Engineer: The target is acyl carrier protein from Campylobacterales: MTREELIEQIEDILMIDIGTLDLDKPLSEYEDWDSMAHLSVFSLFDSSLQIKITTKSIREFKTARDILAKANL

The starting binder is a nanobody, numbered sequentially along its chain: EVQLVESGGRLVRTGGSLRLSCAASGYTSNPETMGWFRQAPGKEREVVAAIRYDSGETWYADSVKGRFTISRDNAKNTVYLQMNSLKPEDTAVYYCARLQPPPDSDDEDDYELYWGQGTQVTVSS

Here is the predicted structure of the unmutated complex.
Amino acid sequence: MTREELIEQIEDILMIDIGTLDLDKPLSEYEDWDSMAHLSVFSLFDSSLQIKITTKSIREFKTARDILAKANL
Amino acid sequence: EVQLVESGGRLVRTGGSLRLSCAASGYTSNPETMGWFRQAPGKEREVVAAIRYDSGETWYADSVKGRFTISRDNAKNTVYLQMNSLKPEDTAVYYCARLQPPPDSDDEDDYELYWGQGTQVTVSS
């Protein structure tokens, strides 16, 4: 998975338009950063990236840039 | 070791109904959340529905709201997905998932996601 593909997946998870993700905006400021979004991120890391994460990882994500960093992208 | 076993997937016609079951075993603690995911050919695995173990609060993907119902029976360690008004677009492998503590965690809210092996649902036109 490329960096650009991951960004598009995050935009889909947050239910925002393609190309509108602000990598430095706090995730808590997105309306749709909720329990379903958290589960979607778990699934994305496990099935697409093959990286095991936990709820501690989810809590440590403050911005989308943090998600990209955990994915090594 | 946590084991999740899905059952109930089969071929059904458009407009049909199907009930999936997921039995959990080999765990030592209660989960925070249980759920159903699906993966259609050529697509990423997506969350379909989730239910909170203690409260029974539910969440649904927009694509299935009003058609699918998640439920659980905590005494049987089983989660269910009732699927009604099935469409060809619902064709996928359906995975049960369980968010629960790993055995070696010392963080009270440090949960991992565990998966079953999946059950195939095919909806014909």

Analyst: Every structure and binding effect discussed here is a computed prediction, not a measurement.

Engineer: The first design makes two swaps in the binder's CDR3 loop, Y111N and E112N. Y111 rests against target T55 and shares a backbone hydrogen bond with it, while E112 lies against target K52 and T54. Do the swaps reduce affinity?

Analyst: No, predicted affinity stays about the same, so the starting design remains the reference. N111 keeps the backbone bond, while N112 only grazes target K52, I53 and T54. A bond between backbones needs no particular side chain, which may explain the tolerance.

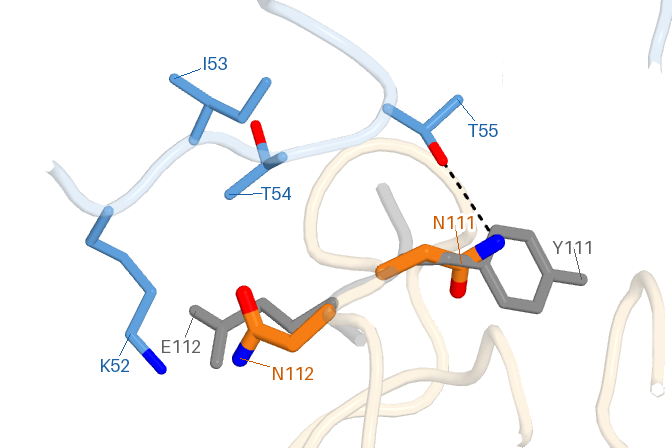
Y111N and E112N beside target K52, I53, T54 and T55, with old side chains gray, new ones orange and target residues blue. These views use one predicted model apiece and draw its polar contacts as dashes; a bond that most other predictions lack is treated as absent in the text.

Engineer: Next are T33E, in CDR1, and E112Y. T33 only brushes target L39, and E112 contacts target K52 and T54. If built, would this design beat the reference?

Analyst: Probably not; they are predicted to be about even, so neither swap is kept. E33 hydrogen-bonds to target S35, and Y112 covers the same residues as the glutamate. The new bond may merely repay the cost of taking a charged group out of water.

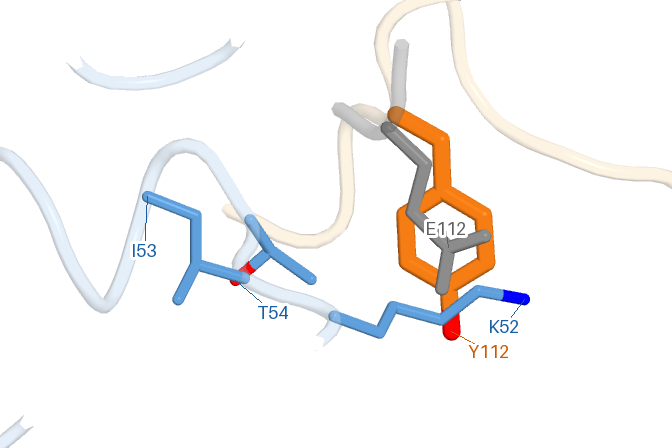
E112Y beside target K52, I53 and T54.

Engineer: T33R replaces that same threonine near target L39, and L113W replaces a CDR3 leucine resting on target F42. Is this a stronger binder or a weaker one?

Analyst: A far weaker one, by prediction. No reliable binding arrangement emerges, so there are no new contacts to describe. Both side chains grow considerably and could crowd the hydrophobic patch around target L39 and F42, but the blame cannot be divided.

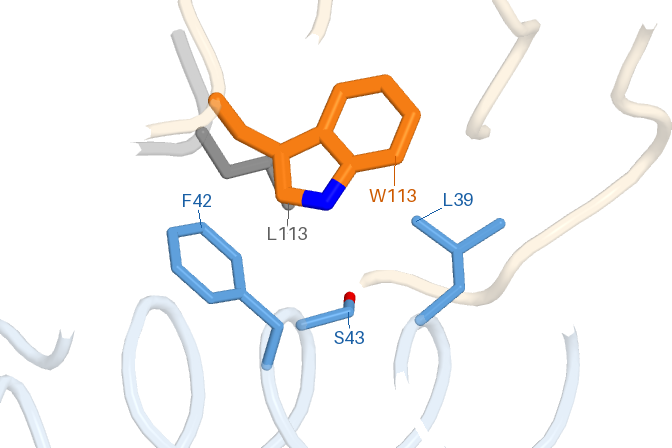
L113W beside target L39, F42 and S43.

Engineer: How would you characterise W59R with L113G? W59, in CDR2, lies across target S35 and M36, and L113 meets target F42.

Analyst: Unfavourable: predicted binding suffers, and the binder's placement becomes uncertain. Glycine removes the side chain that meets the phenylalanine, and arginine brings a charge toward the methionine. Either could plausibly weaken hydrophobic contact.

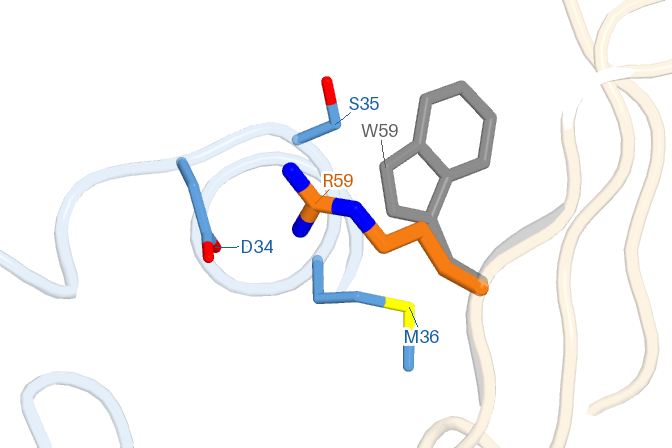
W59R, laid onto the reference's pose, beside target D34, S35 and M36.

Engineer: In CDR3, L99 sits against target F42 and T55, and Y111 bonds to that same threonine. Do L99N and Y111H reduce affinity?

Analyst: Yes, they are predicted to reduce it. H111 retains the backbone pairing and packing with target T55, but N99 hardly reaches either of the leucine's partners. Trading a hydrophobic contact for a polar amide is a likely cause, though the histidine may contribute.

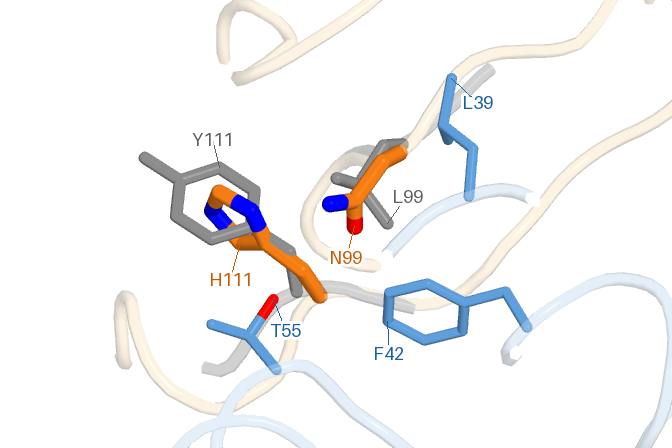
Y111H and L99N beside target L39, F42 and T55.

Engineer: Y111L changes the residue paired with target T55, and E112D shortens the one against target K52 and T54. Would that design outdo the reference?

Analyst: Probably not; it is expected to fall short. D112 forms a salt bridge with target K52. L111 still touches target T55 but loses the backbone hydrogen bonds, which may be worth more than an exposed charge pair.

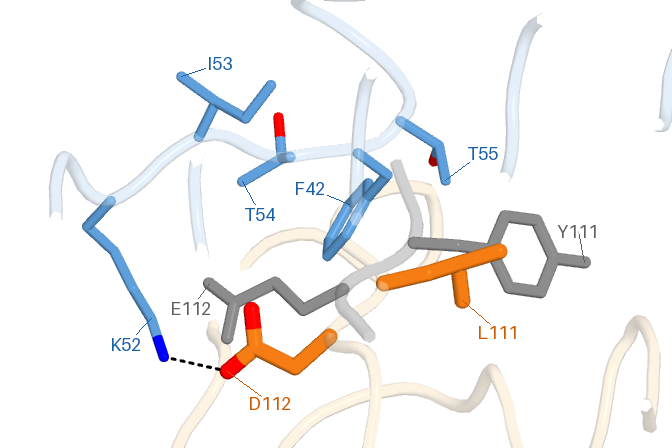
Y111L and E112D beside target F42, K52, I53, T54 and T55.

Engineer: Now take L99W and D110T, both in CDR3. L99 contacts target F42 and T55, while D110 touches and hydrogen-bonds to target T54. Stronger or weaker?

Analyst: Weaker in the predictions, with no dependable picture of the complex. Tryptophan may be too large for the leucine's space, and threonine may not reproduce the aspartate's hydrogen bond.

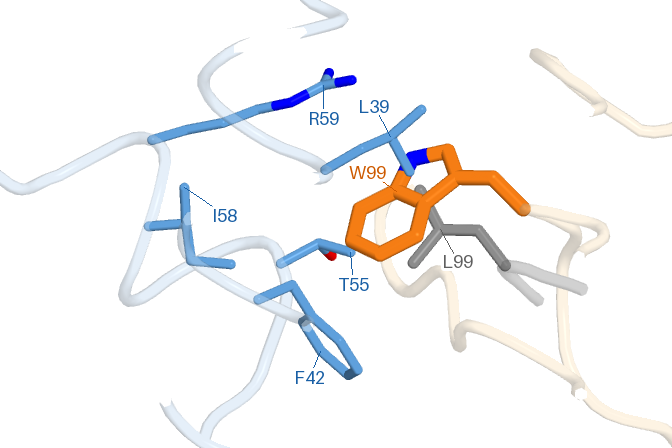
L99W beside target L39, F42, T55, I58 and R59.

Engineer: What is the effect of T33L with Y111K? T33 makes only glancing contact with target L39, and Y111 holds target T55 through backbone bonds and packing.

Analyst: Favourable: predicted binding improves, and this becomes the reference. L33 settles against target S35 and L39, and binder V47 also reaches that leucine. K111 preserves the tyrosine's contacts. Better hydrophobic cover of target L39 is a reasonable explanation, although neither swap is tested alone.

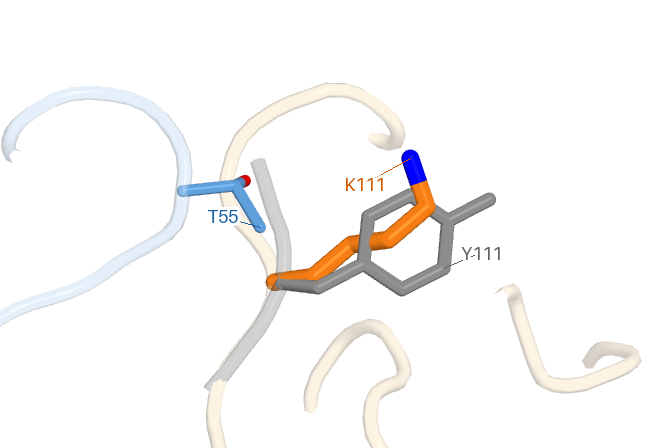
Y111K beside target T55.

Engineer: From there, L33F enlarges the residue on target S35 and L39, and L99H replaces the leucine on target F42 and T55. Does the pair lower affinity?

Analyst: Yes, modelled affinity drops. F33 keeps the same partners, and H99 touches target F42 while hydrogen-bonding to target T55. However, binder V47 loses target L39, and binder D109 rearranges its bonds. The rigid rings may fit less comfortably than the leucines.

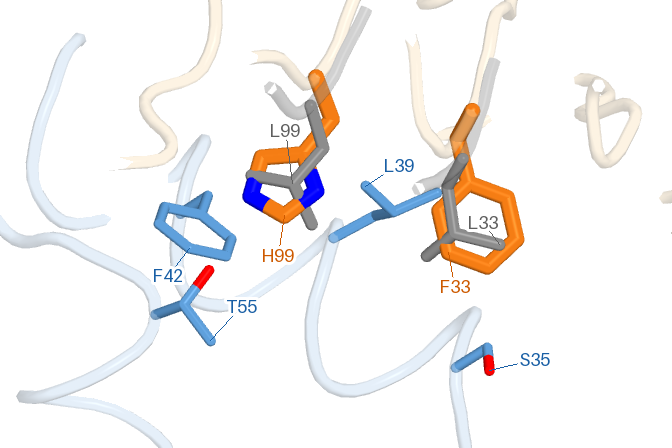
L99H and L33F beside target S35, L39, F42 and T55.

Engineer: E32 in CDR1 skims target T55, and A50 in CDR2 skims target M36 and L39. Would a design with E32V and A50F bind better than the reference?

Analyst: Probably not; the prediction puts it behind. F50 does press against both hydrophobic residues, but V32 has no lasting contact, and binder D109 loses its backbone bond to target R59. The added packing may come at the expense of fit elsewhere.

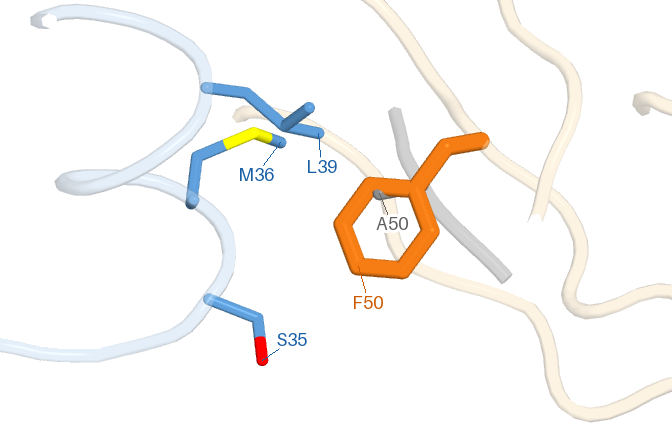
A50F beside target S35, M36 and L39.

Engineer: W59Y changes the ring on target S35 and M36. D109E lengthens a CDR3 residue that has backbone hydrogen bonds with target T55 and R59. Which describes the result, stronger or weaker?

Analyst: Neither; predicted binding is about equivalent, and the reference stands. Both new residues keep the old contacts, probably because one remains aromatic and the other acidic.

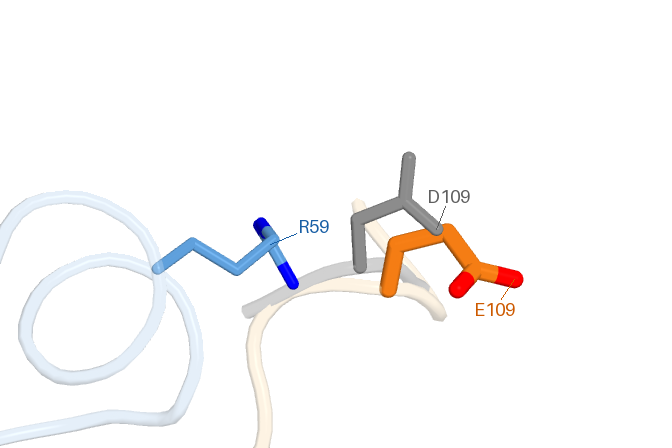
D109E beside target R59.

Engineer: Characterise L99F with E112L. L99 lies against target F42 and T55, and in this reference E112 touches target K52 and forms a salt bridge with it.

Analyst: Strongly unfavourable: computed binding suffers badly. F99 keeps both partners, while L112 gives up the salt bridge and contacts target T54. Elsewhere, binder V47 loses target L39 and binder W59 loses target S35, despite new contacts with target S47 and K56. The larger ring may shift the binder, and the lost charge could add to the cost.

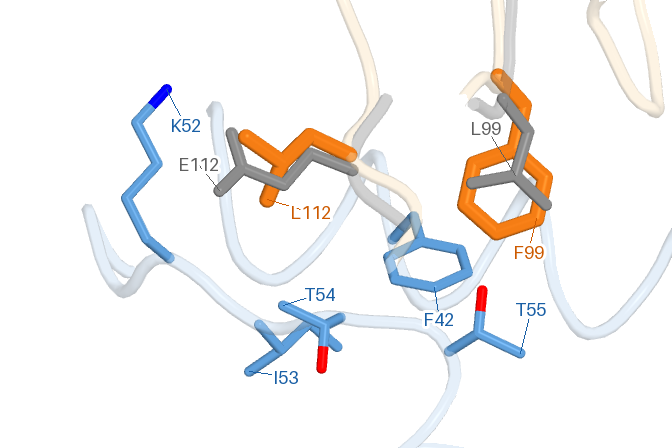
L99F and E112L beside target F42, K52, I53, T54 and T55.

Engineer: E112S replaces the glutamate paired with target K52, and L113H replaces the leucine on target F42. Do they reduce affinity?

Analyst: Yes, the predicted loss is large, and the binder has no trustworthy placement. That is true of each design so far that replaces L113, suggesting that leucine suits target F42, though a second swap always accompanies it.

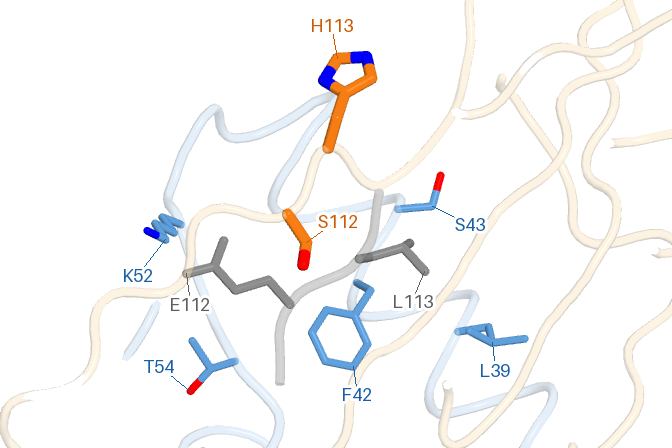
L113H and E112S, laid onto the reference's pose, beside target L39, F42, S43, K52 and T54.

Engineer: S29Y alters a CDR1 residue with no stable target contact, and E112Q neutralises the glutamate that bridges to target K52. If built, would this beat the reference?

Analyst: Most likely, yes. Predicted binding improves, and both swaps enter the reference. Y29 makes no stable contact either, and Q112 only grazes target I53. Binder D109, however, gains a backbone bond and packing with target K56, plus a salt bridge to target R59 in place of a hydrogen bond. Some other contacts disappear, but CDR3 may sit better overall.

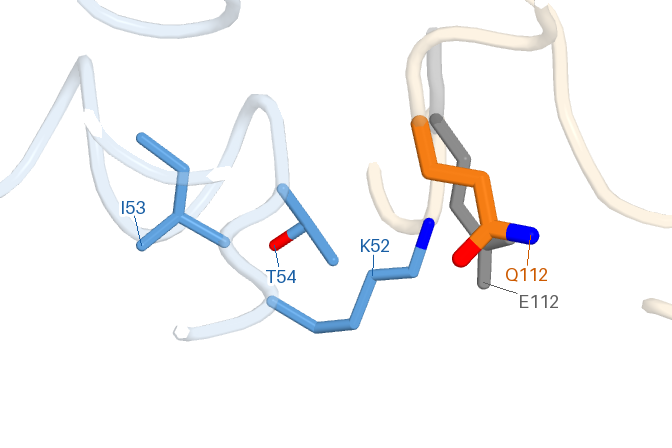
E112Q beside target K52, I53 and T54.

Engineer: Y29S restores serine at that position without a steady contact, and E108P replaces a CDR3 residue lightly touching target T55. Is the binder stronger or weaker?

Analyst: Weaker, according to the prediction. Neither new residue holds on to the target, so contacts explain little. Proline may restrict the loop unhelpfully, or the tyrosine may matter indirectly.

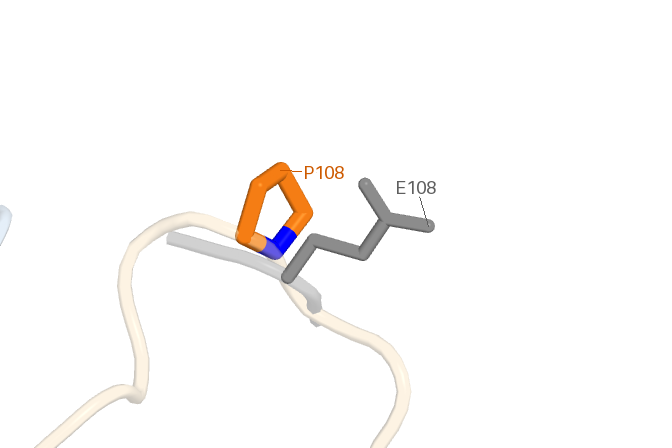
E108P, with no target residue close enough to be drawn.

Engineer: What do E32L and L33R do to binding? E32 just reaches target T55, and L33 rests on target L39.

Analyst: They are very unfavourable: predicted binding falls sharply, and no convincing complex emerges. Both designs with arginine at binder position 33 fare this way, suggesting that a long, charged side chain is poorly suited beside target L39.

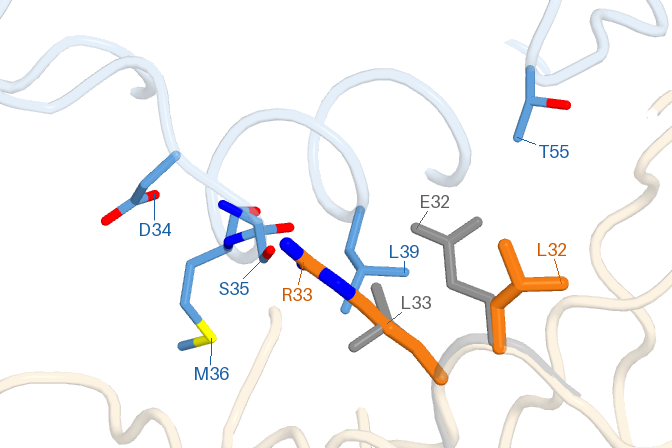
L33R and E32L, laid onto the reference's pose, beside target D34, S35, M36, L39 and T55.

Engineer: L33T and K111Y bring back two starting residues. L33 contacts target L39, and K111 has backbone bonds and packing with target T55. Does reverting them reduce affinity?

Analyst: Yes, predicted affinity declines, so L33 and K111 stay. The restored residues keep those contacts, but hydrogen bonds vanish between binder E44 and target S48, and between binder R52 and target S35. The leucine and lysine pair may help seat the wider interface.

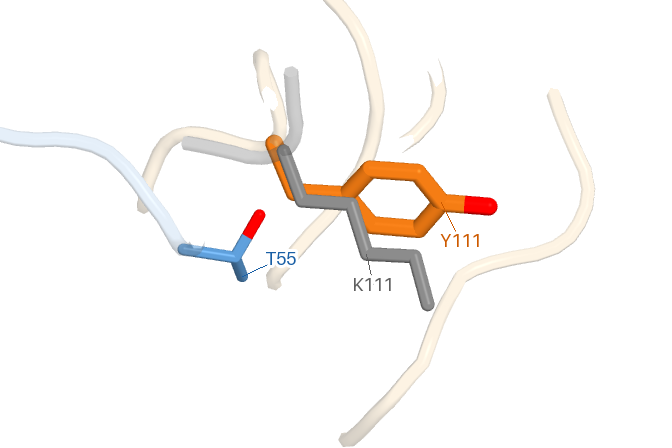
K111Y beside target T55.

Engineer: P31V changes a CDR1 proline with no persistent target contact, and W59V shrinks the residue over target S35 and M36. Would this design surpass the reference?

Analyst: Most likely, yes; it is predicted to bind better and becomes the reference. V31 has no persistent contact, and V59 keeps target M36. In the binder's framework, R45 gains a backbone hydrogen bond with target S43 and contact with target S47, while binder V47 regains target L39. A smaller hydrophobic side chain may let the framework settle closer, though removing the proline could also help.

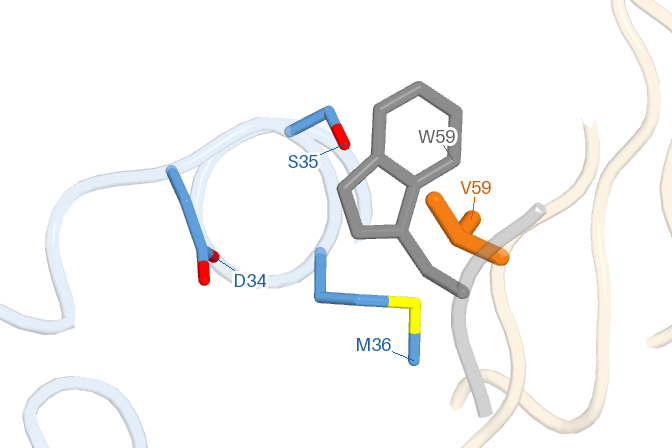
W59V beside target D34, S35 and M36.

Engineer: Which design is best overall?

Analyst: That one, which is predicted to bind far better than the start. It carries S29Y, P31V, T33L, W59V, Y111K and E112Q, and its modelled interface is confident: EVQLVESGGRLVRTGGSLRLSCAASGYTYNVELMGWFRQAPGKEREVVAAIRYDSGETVYADSVKGRFTISRDNAKNTVYLQMNSLKPEDTAVYYCARLQPPPDSDDEDDKQLYWGQGTQVTVSS

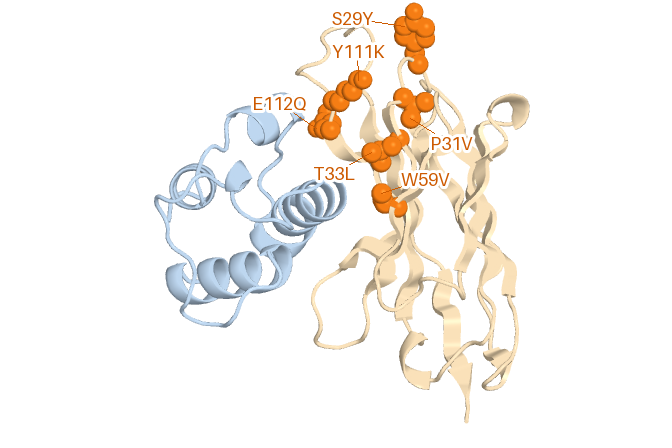
The whole final complex, with the target pale blue, the binder pale orange and side chains that differ from the start as orange spheres.

Engineer: What does this target want from a binder?

Analyst: The predictions favour hydrophobic cover for target M36, L39 and F42 along one helix. Binder L33, V47, V59, L99 and L113 provide it with modest aliphatic side chains, helped by F37. Nearby, binder E44, R45 and W115 hydrogen-bond to target S48, S43 and D46 respectively, though these framework positions are never varied.

They also favour a CDR3 that pairs its backbone with target T55 and K56, through binder K111 and D109, with an acidic side chain at 109 for target R59. Neutral glutamine serves at binder position 112, so a salt bridge to target K52 appears dispensable.

The predictions argue against arginine at binder position 33, against replacing L99 or L113 with aromatic or polar residues, and against losing the backbone pairing at 111. Because swaps always come in pairs, each preference is an inference, but together they favour close-fitting hydrophobic side chains and intact backbone bonds over added bulk.